Engineer: The target is a DUF4440 domain-containing protein from Colwelliaceae.

Target sequence: MKIIKSILVMTLLLNISMSFNLHAHKNDKNEAKIETKNPVIETEAGKAITQFHQALKAGDKVTARALLADDVLIFEGGGVEKSADEYAQHHMLSDMKYLAEINTEVLDYQIKVFGDIAYAMSSSKSTGKYRGKDINSEGMETMVLQKIDGKWKIVHIHWSN

Starting minibinder sequence: QKLAEQIYNIIKRMLEEAKKKPATKKDLFAAKSIHFFLGVRFKNSKDPKDREYYKKAKAAFDELIAQ

Backbone model:
């Protein structure tokens, strides 16, 4: 159950349909709440996060690995991977197998960008069946991203619950 | 442009924003996660500039949590 527990905190930010909903609800420019809209789609750092989650869901190892800094630090439970290659060898494969079977819904999301550094935090709910067991769990994800050579890379992930 | 400096600036900005409007529970959780990341990577770095930024970030984090 530790491997399944660790995988359960993985979030999937497949928000394409949510983008369409946002277009339908556009309001006047006077409202300050426009500034608090979901910035994942509106920032390049947020797009990198979305692409990473989409790559994991799709089993696209090349894209997922490319979005991680070489020396990314990934915390989950009591474990740590200290490089993208370390994550890619085992933990990423387990995550991909799990996410292929499980539906994940983003419950809450925020990202803040400060020049060439950003941090993001989200929570999600995962449902479905995995290895014959019903899944209904919530998890949280904290990420730090750095713009390196003009491209946003993930330098830290913390998966918690 | 060093990562340690950039992370210190994140925590410093969180502290400055908290002086204007109290930090939410989610903001404090993010700060804790980011501070732990900074510690794991830079507290014992061979580069003295990284260790310096870690110490500054810890002071800012401690002040943020104390509010």
């Amino acid at each position: 159950m530790k491997i399944i527990k660790s995988i359960l905190v993985m979030t999937l930010l497949l928000n394409i349909s949510m983008s369409f909903n946002l277009h339908a609800h556009k309001n006047d420019k006077n409202e300050a709440k426009i500034e608090t809209k979901n910035p994942v789609i509106e920032t390049e750092a947020g797009k990198a996060i979305t692409q990473f989650h989409q790559a994991l869901k799709a089993g696209d190892k090349v894209t997922a690995r490319a979005l991680l800094a070489d020396d990314v630090l990934i915390f989950e439970g009591g474990g740590v991977e200290k490089s993208a290659d370390e994550y890619a060898q085992h933990h990423m494969l387990s995550d991909m197998k799990y996410l292929a079977e499980i539906n994940t819904e983003v419950l809450d999301y925020q990202i803040k960008v400060f020049g060439d550094i950003a941090y993001a935090m989200s929570s999600s709910k995962s449902t479905g069946k995995y290895r014959g067991k019903d899944i209904n769990s919530e998890g949280m994800e904290t990420m730090v991203l750095q713009k390196i050579d003009g491209k946003w890379k993930i330098v830290h992930i913390h998966w918690s619950n | 442009q060093k990562l340690a400096e950039q992370i210190y600036n994140i925590i410093k900005r969180m502290l400055e924003e908290a002086k204007k409007k109290p930090a939410t529970k989610k903001d404090l959780f993010a700060a804790k996660s980011i501070h732990f990341f900074l510690g794991v990577r830079f507290k014992n770095s061979k580069d003295p500039k990284d260790r310096e930024y870690y110490k500054k970030a810890k002071a800012a984090f401690d002040e943020l949590i104390a509010q």

Analyst: All structures and changes in binding discussed here are computed predictions, not measurements.

Engineer: The first trial puts Met14Trp and Arg41Lys into the binder. Met14 rests on target Tyr119, while Arg41 forms a salt bridge with target Asp71 and touches Leu73. What happens?

Analyst: The variant is a poorer predicted binder, so the start remains the current lead. Trp14 adds a hydrogen bond to target Tyr119 and reaches Met121. Lys41 keeps the salt bridge but leaves Leu73, and binder Gln6 loses its hydrogen bond to target Gln146. The losses may outweigh the gains, though neither mutation is isolated.

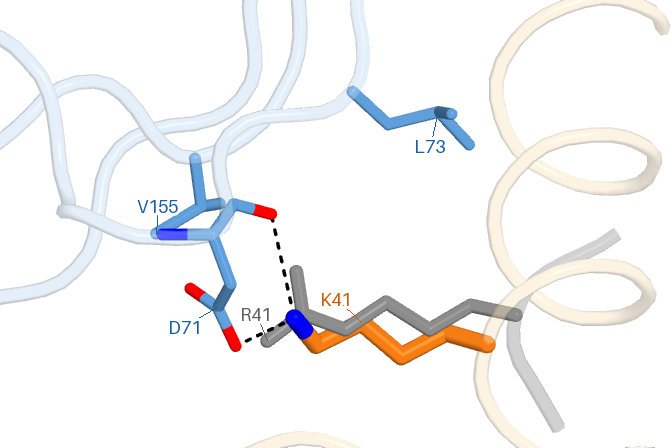
Arg41Lys is shown with the old side chain gray, the new one orange, and target Asp71, Leu73 and Val155 blue. These views use one predicted model apiece and draw its polar contacts as dashes; the text counts only contacts that most of the models share.

Engineer: What about Phe37Ile, in the binder's second helix? Phe37 lies against target Leu73 and His156.

Analyst: It is predicted to be severely damaging and is dropped. The binder cannot be placed reliably, so its contacts are unknown. Perhaps the shorter isoleucine, branched near the backbone, fits this surface poorly.

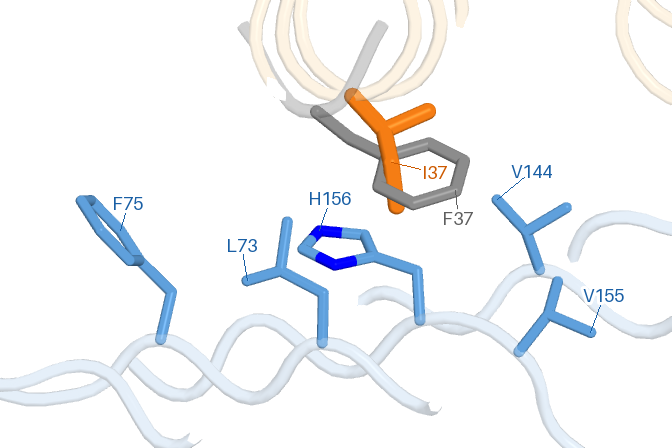
Phe37Ile is shown near target Leu73, Phe75 and His156.

Engineer: Next come Arg13Leu and Glu17Ser, in the first helix. Arg13 leans on target Phe114, and Glu17 forms a salt bridge with target Lys112.

Analyst: The modelled interface deteriorates, and neither is kept. Leu13 still meets Phe114, but Ser17 has no lasting target contact. Losing the charge pair is the likely cost.

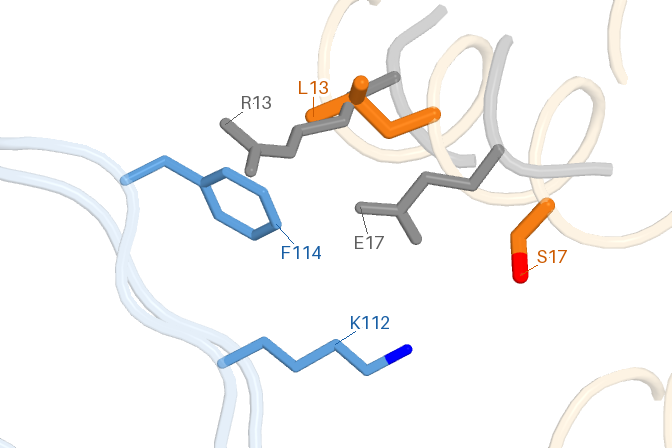
Arg13Leu and Glu17Ser appear with target Lys112 and Phe114.

Engineer: And Phe37Tyr, which adds a hydroxyl to the ring on target Leu73 and His156?

Analyst: That is predicted to be tolerated, with no clear gain, so Phe37 stays. Tyrosine keeps both contacts and adds target Phe75. The shared aromatic ring probably does the same job.

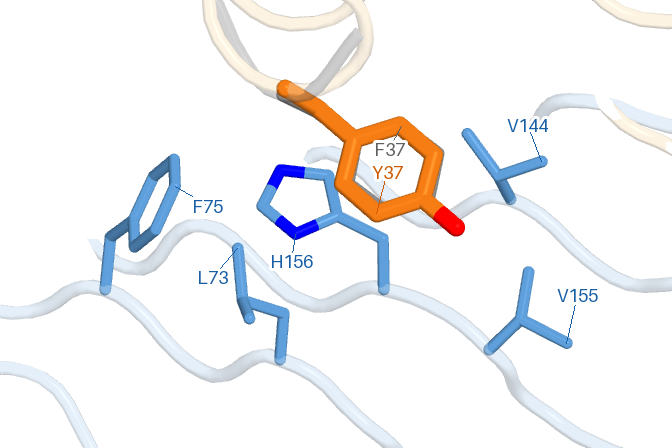
Phe37Tyr is drawn beside target Leu73, Phe75 and His156.

Engineer: How does Phe36Glu fare? This second-helix phenylalanine only grazes target Phe75.

Analyst: It gives a far better predicted binder, which becomes the current lead. Glu36 just brushes target Phe75 and His158, while binder Phe29 gains contact with target Ser160. These contacts hardly explain so large a gain. A charged, helix-friendly residue may suit the interface's edge better than an underused hydrophobic ring.

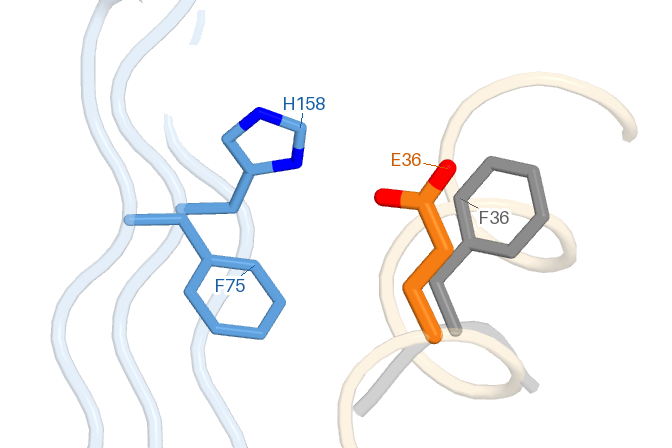
Phe36Glu is shown with target Phe75 and His158.

Engineer: Now Gln6Leu with Arg13Met. Gln6, in the first helix, touches target Ile117 and hydrogen-bonds to Gln146; Arg13 sits on target Phe114.

Analyst: This pair is less likely to bind, by the model, and is set aside. Leu6 retains Ile117, but its side chain cannot hydrogen-bond. Met13 contacts target Phe114 and Tyr119. The missing bond is a plausible cause, though methionine could contribute.

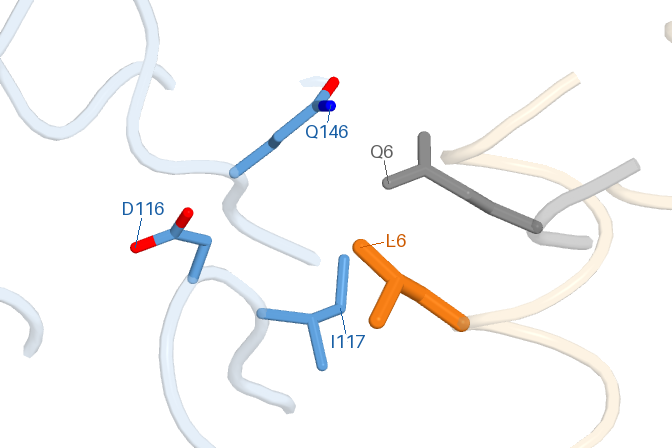
Gln6Leu appears near target Asp116, Ile117 and Gln146.

Engineer: What does Arg13Leu do alone, at that contact with target Phe114?

Analyst: Predicted binding is essentially unchanged, and Arg13 stays. Leucine also covers Phe114, suggesting that nonpolar contact matters more here than charge. This points to Glu17Ser as the liability in the earlier pair.

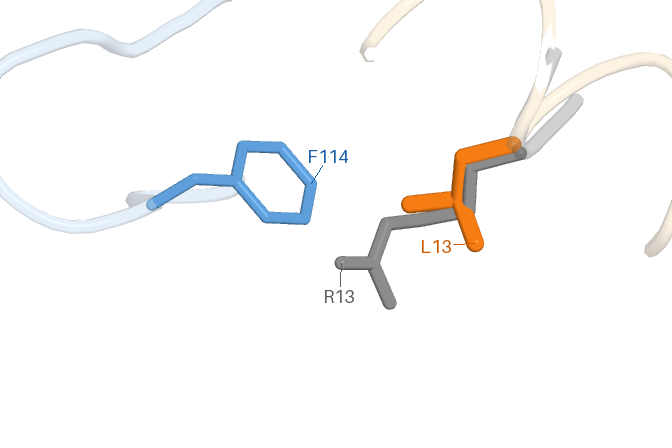
Arg13Leu is drawn beside target Phe114.

Engineer: Ile10Val trims a first-helix side chain that meets target Phe114, Ile117 and Tyr119. What follows?

Analyst: The mutation is predicted to be damaging, so isoleucine remains. Val10 reaches Phe114 and Tyr119 but misses Ile117 here. With one carbon fewer, it may fill the space less well.

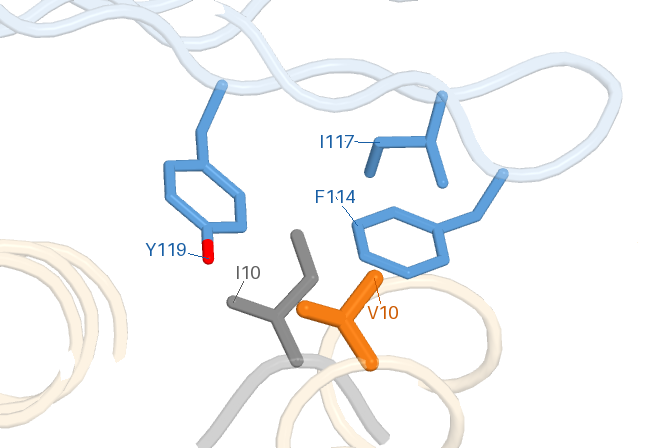
Ile10Val is shown among target Phe114, Ile117 and Tyr119.

Engineer: Ile7Val makes the same trim in the same helix, where isoleucine only skims target Ile117 and Val144.

Analyst: The modelled interface improves, and Val7 joins Glu36 in the current lead. Valine has no persistent target contact, but binder Leu3 now meets target Gln146, and binder Arg41 meets target Leu73. The benefit seems indirect, perhaps from letting the helices settle differently.

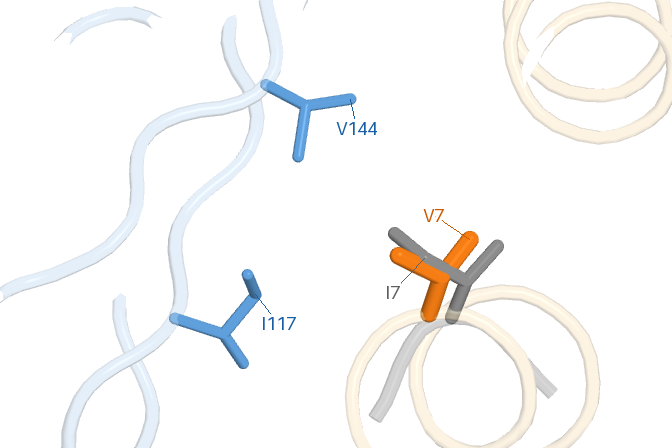
Ile7Val appears with target Ile117 and Val144.

Engineer: Then Ile10Val comes with Phe29Tyr. Ile10 touches target Phe114, Ile117 and Tyr119; Phe29, in the second helix, lies on target Met140, His158 and Ser160.

Analyst: The result is a much poorer predicted binder and is discarded. Val10 keeps its partners this time, but Tyr29 retains only Met140. Binder Ile34 also leaves target Thr142, and binder Arg41 leaves target Leu73. The hydroxyl may displace the ring, compounding the cost seen with Ile10Val alone.

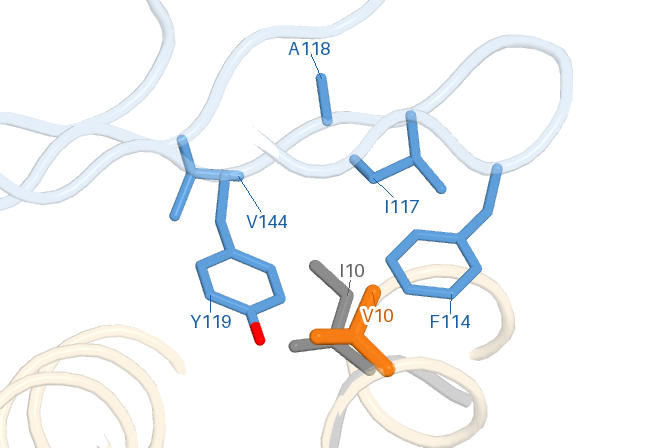
Ile10Val is drawn with target Phe114, Ile117, Tyr119 and Val144.

Engineer: What of Lys26Leu and Leu38Met, both in the second helix? Lys26 forms a salt bridge with target Asp108, and Leu38 has no stable target contact.

Analyst: Together they are predicted to be advantageous, and both carry forward. Leu26 nestles against target Asp108, Met121, Ser122 and Met140. Met38 stays unengaged, and binder Ile10 loses target Phe114 and Ile117. Hydrophobic packing by the methionines may be worth more than the salt bridge, although the credit cannot be divided between the mutations.

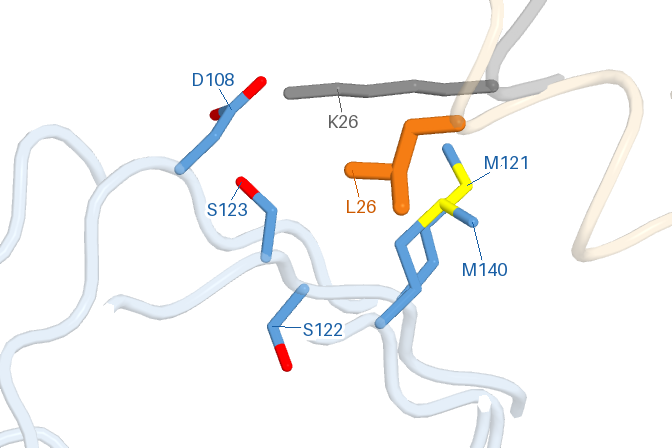
Lys26Leu is shown near target Asp108, Met121, Ser122 and Met140.

Engineer: Another trial combines Ile10Met and Ile34Arg. Ile10 now touches target Tyr119, while Ile34, in the second helix, covers target Tyr119, Thr142 and Val144.

Analyst: By the model, binding becomes less likely, so the current lead stands. Met10 reaches target Ile117, Tyr119 and Val144. Arg34 keeps Tyr119 and hydrogen-bonds to the backbone of target Ala120, but gives up Thr142 and Val144. Among other shifts, binder Leu3 and Gln6 part from target Gln146. A charge on this largely nonpolar patch may be costly, though Met10 could share the blame.

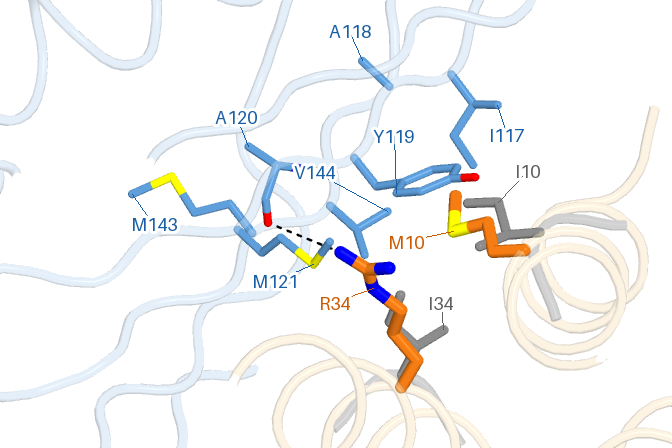
Ile34Arg and Ile10Met appear with target Ile117, Tyr119, Ala120 and Val144.

Engineer: How about Leu26Tyr with Arg41Met? Leu26 contacts target Asp108, Met121, Ser122 and Met140. Arg41 touches target Leu73 and holds Asp71 through a salt bridge and a hydrogen bond to its backbone.

Analyst: The modelled interface deteriorates sharply, and both are dropped. Tyr26 keeps the methionines and hydrogen-bonds to target Ser123, while Met41 scarcely reaches Asp71. Losing arginine's polar bonds is a likely cause, but tyrosine's bulk may also matter.

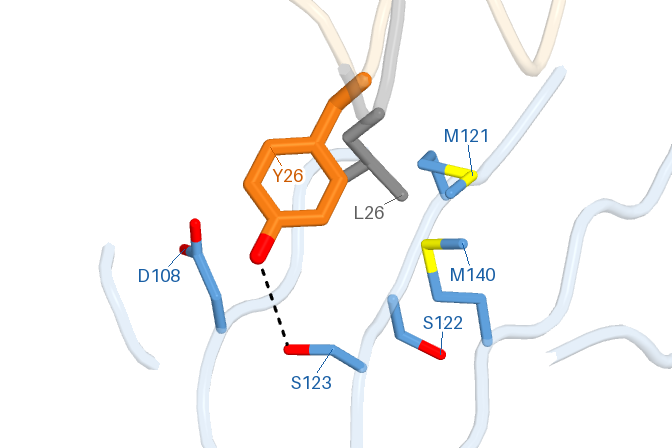
Leu26Tyr is drawn beside target Met121, Ser123 and Met140.

Engineer: Phe37His changes the ring that now rests on target Leu73, Val155 and His156. What is the effect?

Analyst: The design is far less likely to bind, by the model, so Phe37 is retained. His37 contacts target Phe75, His156 and His158, leaving Leu73 and Val155. Distant contacts shift too, with binder Gln6 losing its bond to target Gln146. The smaller, polar ring probably suits this hydrophobic patch poorly.

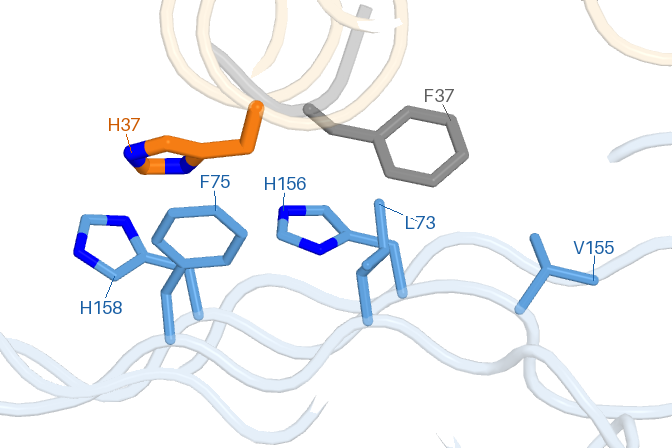
Phe37His is shown among target Leu73, Phe75, Val155, His156 and His158.

Engineer: And Phe37Met, at the same site on target Leu73, Val155 and His156?

Analyst: It is predicted to be tolerated, roughly matching the current lead without replacing it. Met37 touches target Leu73, Phe75, Val144 and His156, and binder Arg41 gains a hydrogen bond to the backbone of target Val155. A ring seems unnecessary if a mostly nonpolar side chain has the length and shape to cover Leu73.

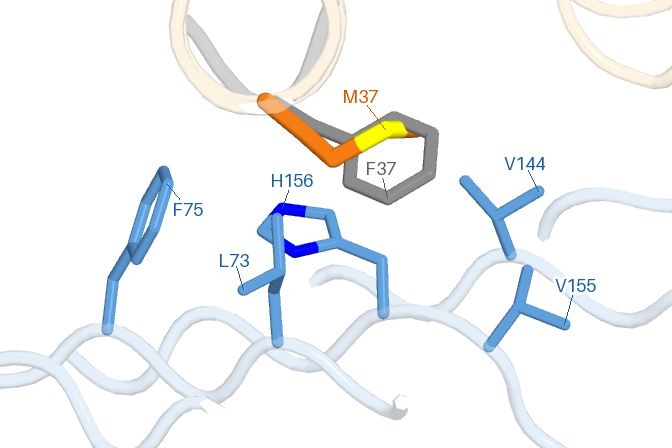
Phe37Met appears with target Leu73, Phe75, Val144 and His156.

Engineer: Asp27Glu and Ser33Gly both alter the second helix. Asp27 makes only glancing contact with target Met121. Ser33 touches target Thr142 and His158, hydrogen-bonds to His158, and bonds through its backbone to target His156.

Analyst: The pair makes a better predicted binder and becomes the current lead. Glu27 settles onto Met121, and the Gly33 backbone hydrogen-bonds to both histidines. Binder Phe29 gains a backbone hydrogen bond to His158 and contact with target Trp159, and binder Glu36 now rests on target Phe75, although binder Ile34 leaves target Tyr119. Glycine may let the helix approach the sheet while glutamate adds reach, but neither is tested alone.

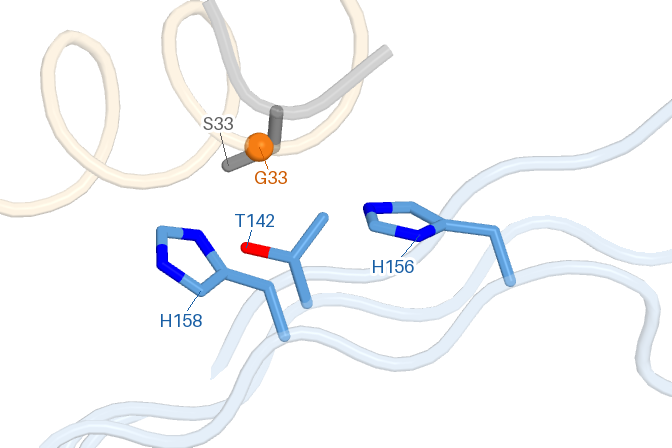
Ser33Gly is drawn with target Thr142, His156 and His158.

Engineer: Which design ranks highest overall?

Analyst: The one carrying Ile7Val, Lys26Leu, Asp27Glu, Ser33Gly, Phe36Glu and Leu38Met. It is a far better predicted binder than the start, with a confidently modelled interface.

Its sequence: QKLAEQVYNIIKRMLEEAKKKPATKLELFAAKGIHEFMGVRFKNSKDPKDREYYKKAKAAFDELIAQ

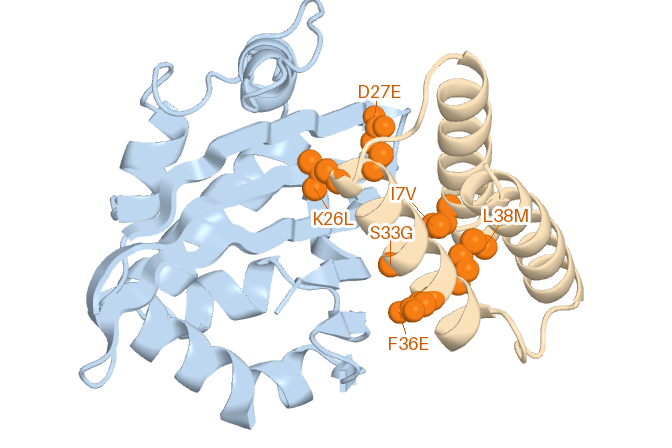
The final complex shows the target in pale blue and the binder in pale orange, with side chains that differ from the start as orange spheres.

Engineer: What does this target want from a binder?

Analyst: The predictions favor two helices laying nonpolar side chains across the target's sheet. Binder position 37 takes phenylalanine, tyrosine or methionine against target Leu73 and His156, and position 10 prefers isoleucine to valine beside target Tyr119. At the margins, glutamate at 36 and valine at 7 outdo larger hydrophobic residues.

Paired mutations suggest, less firmly, binder Leu26 and Phe29 by target Met140, binder Glu27 on target Met121, binder Ile34 over target Thr142 and Val144, and glycine at 33 against the target's histidines. They also favor keeping the polar links from binder Gln6, Glu17 and Arg41 to target Gln146, Lys112 and Asp71, respectively. The predictions argue against removing those links or placing arginine at 34 or tyrosine at 29, and most clearly against isoleucine or histidine at 37.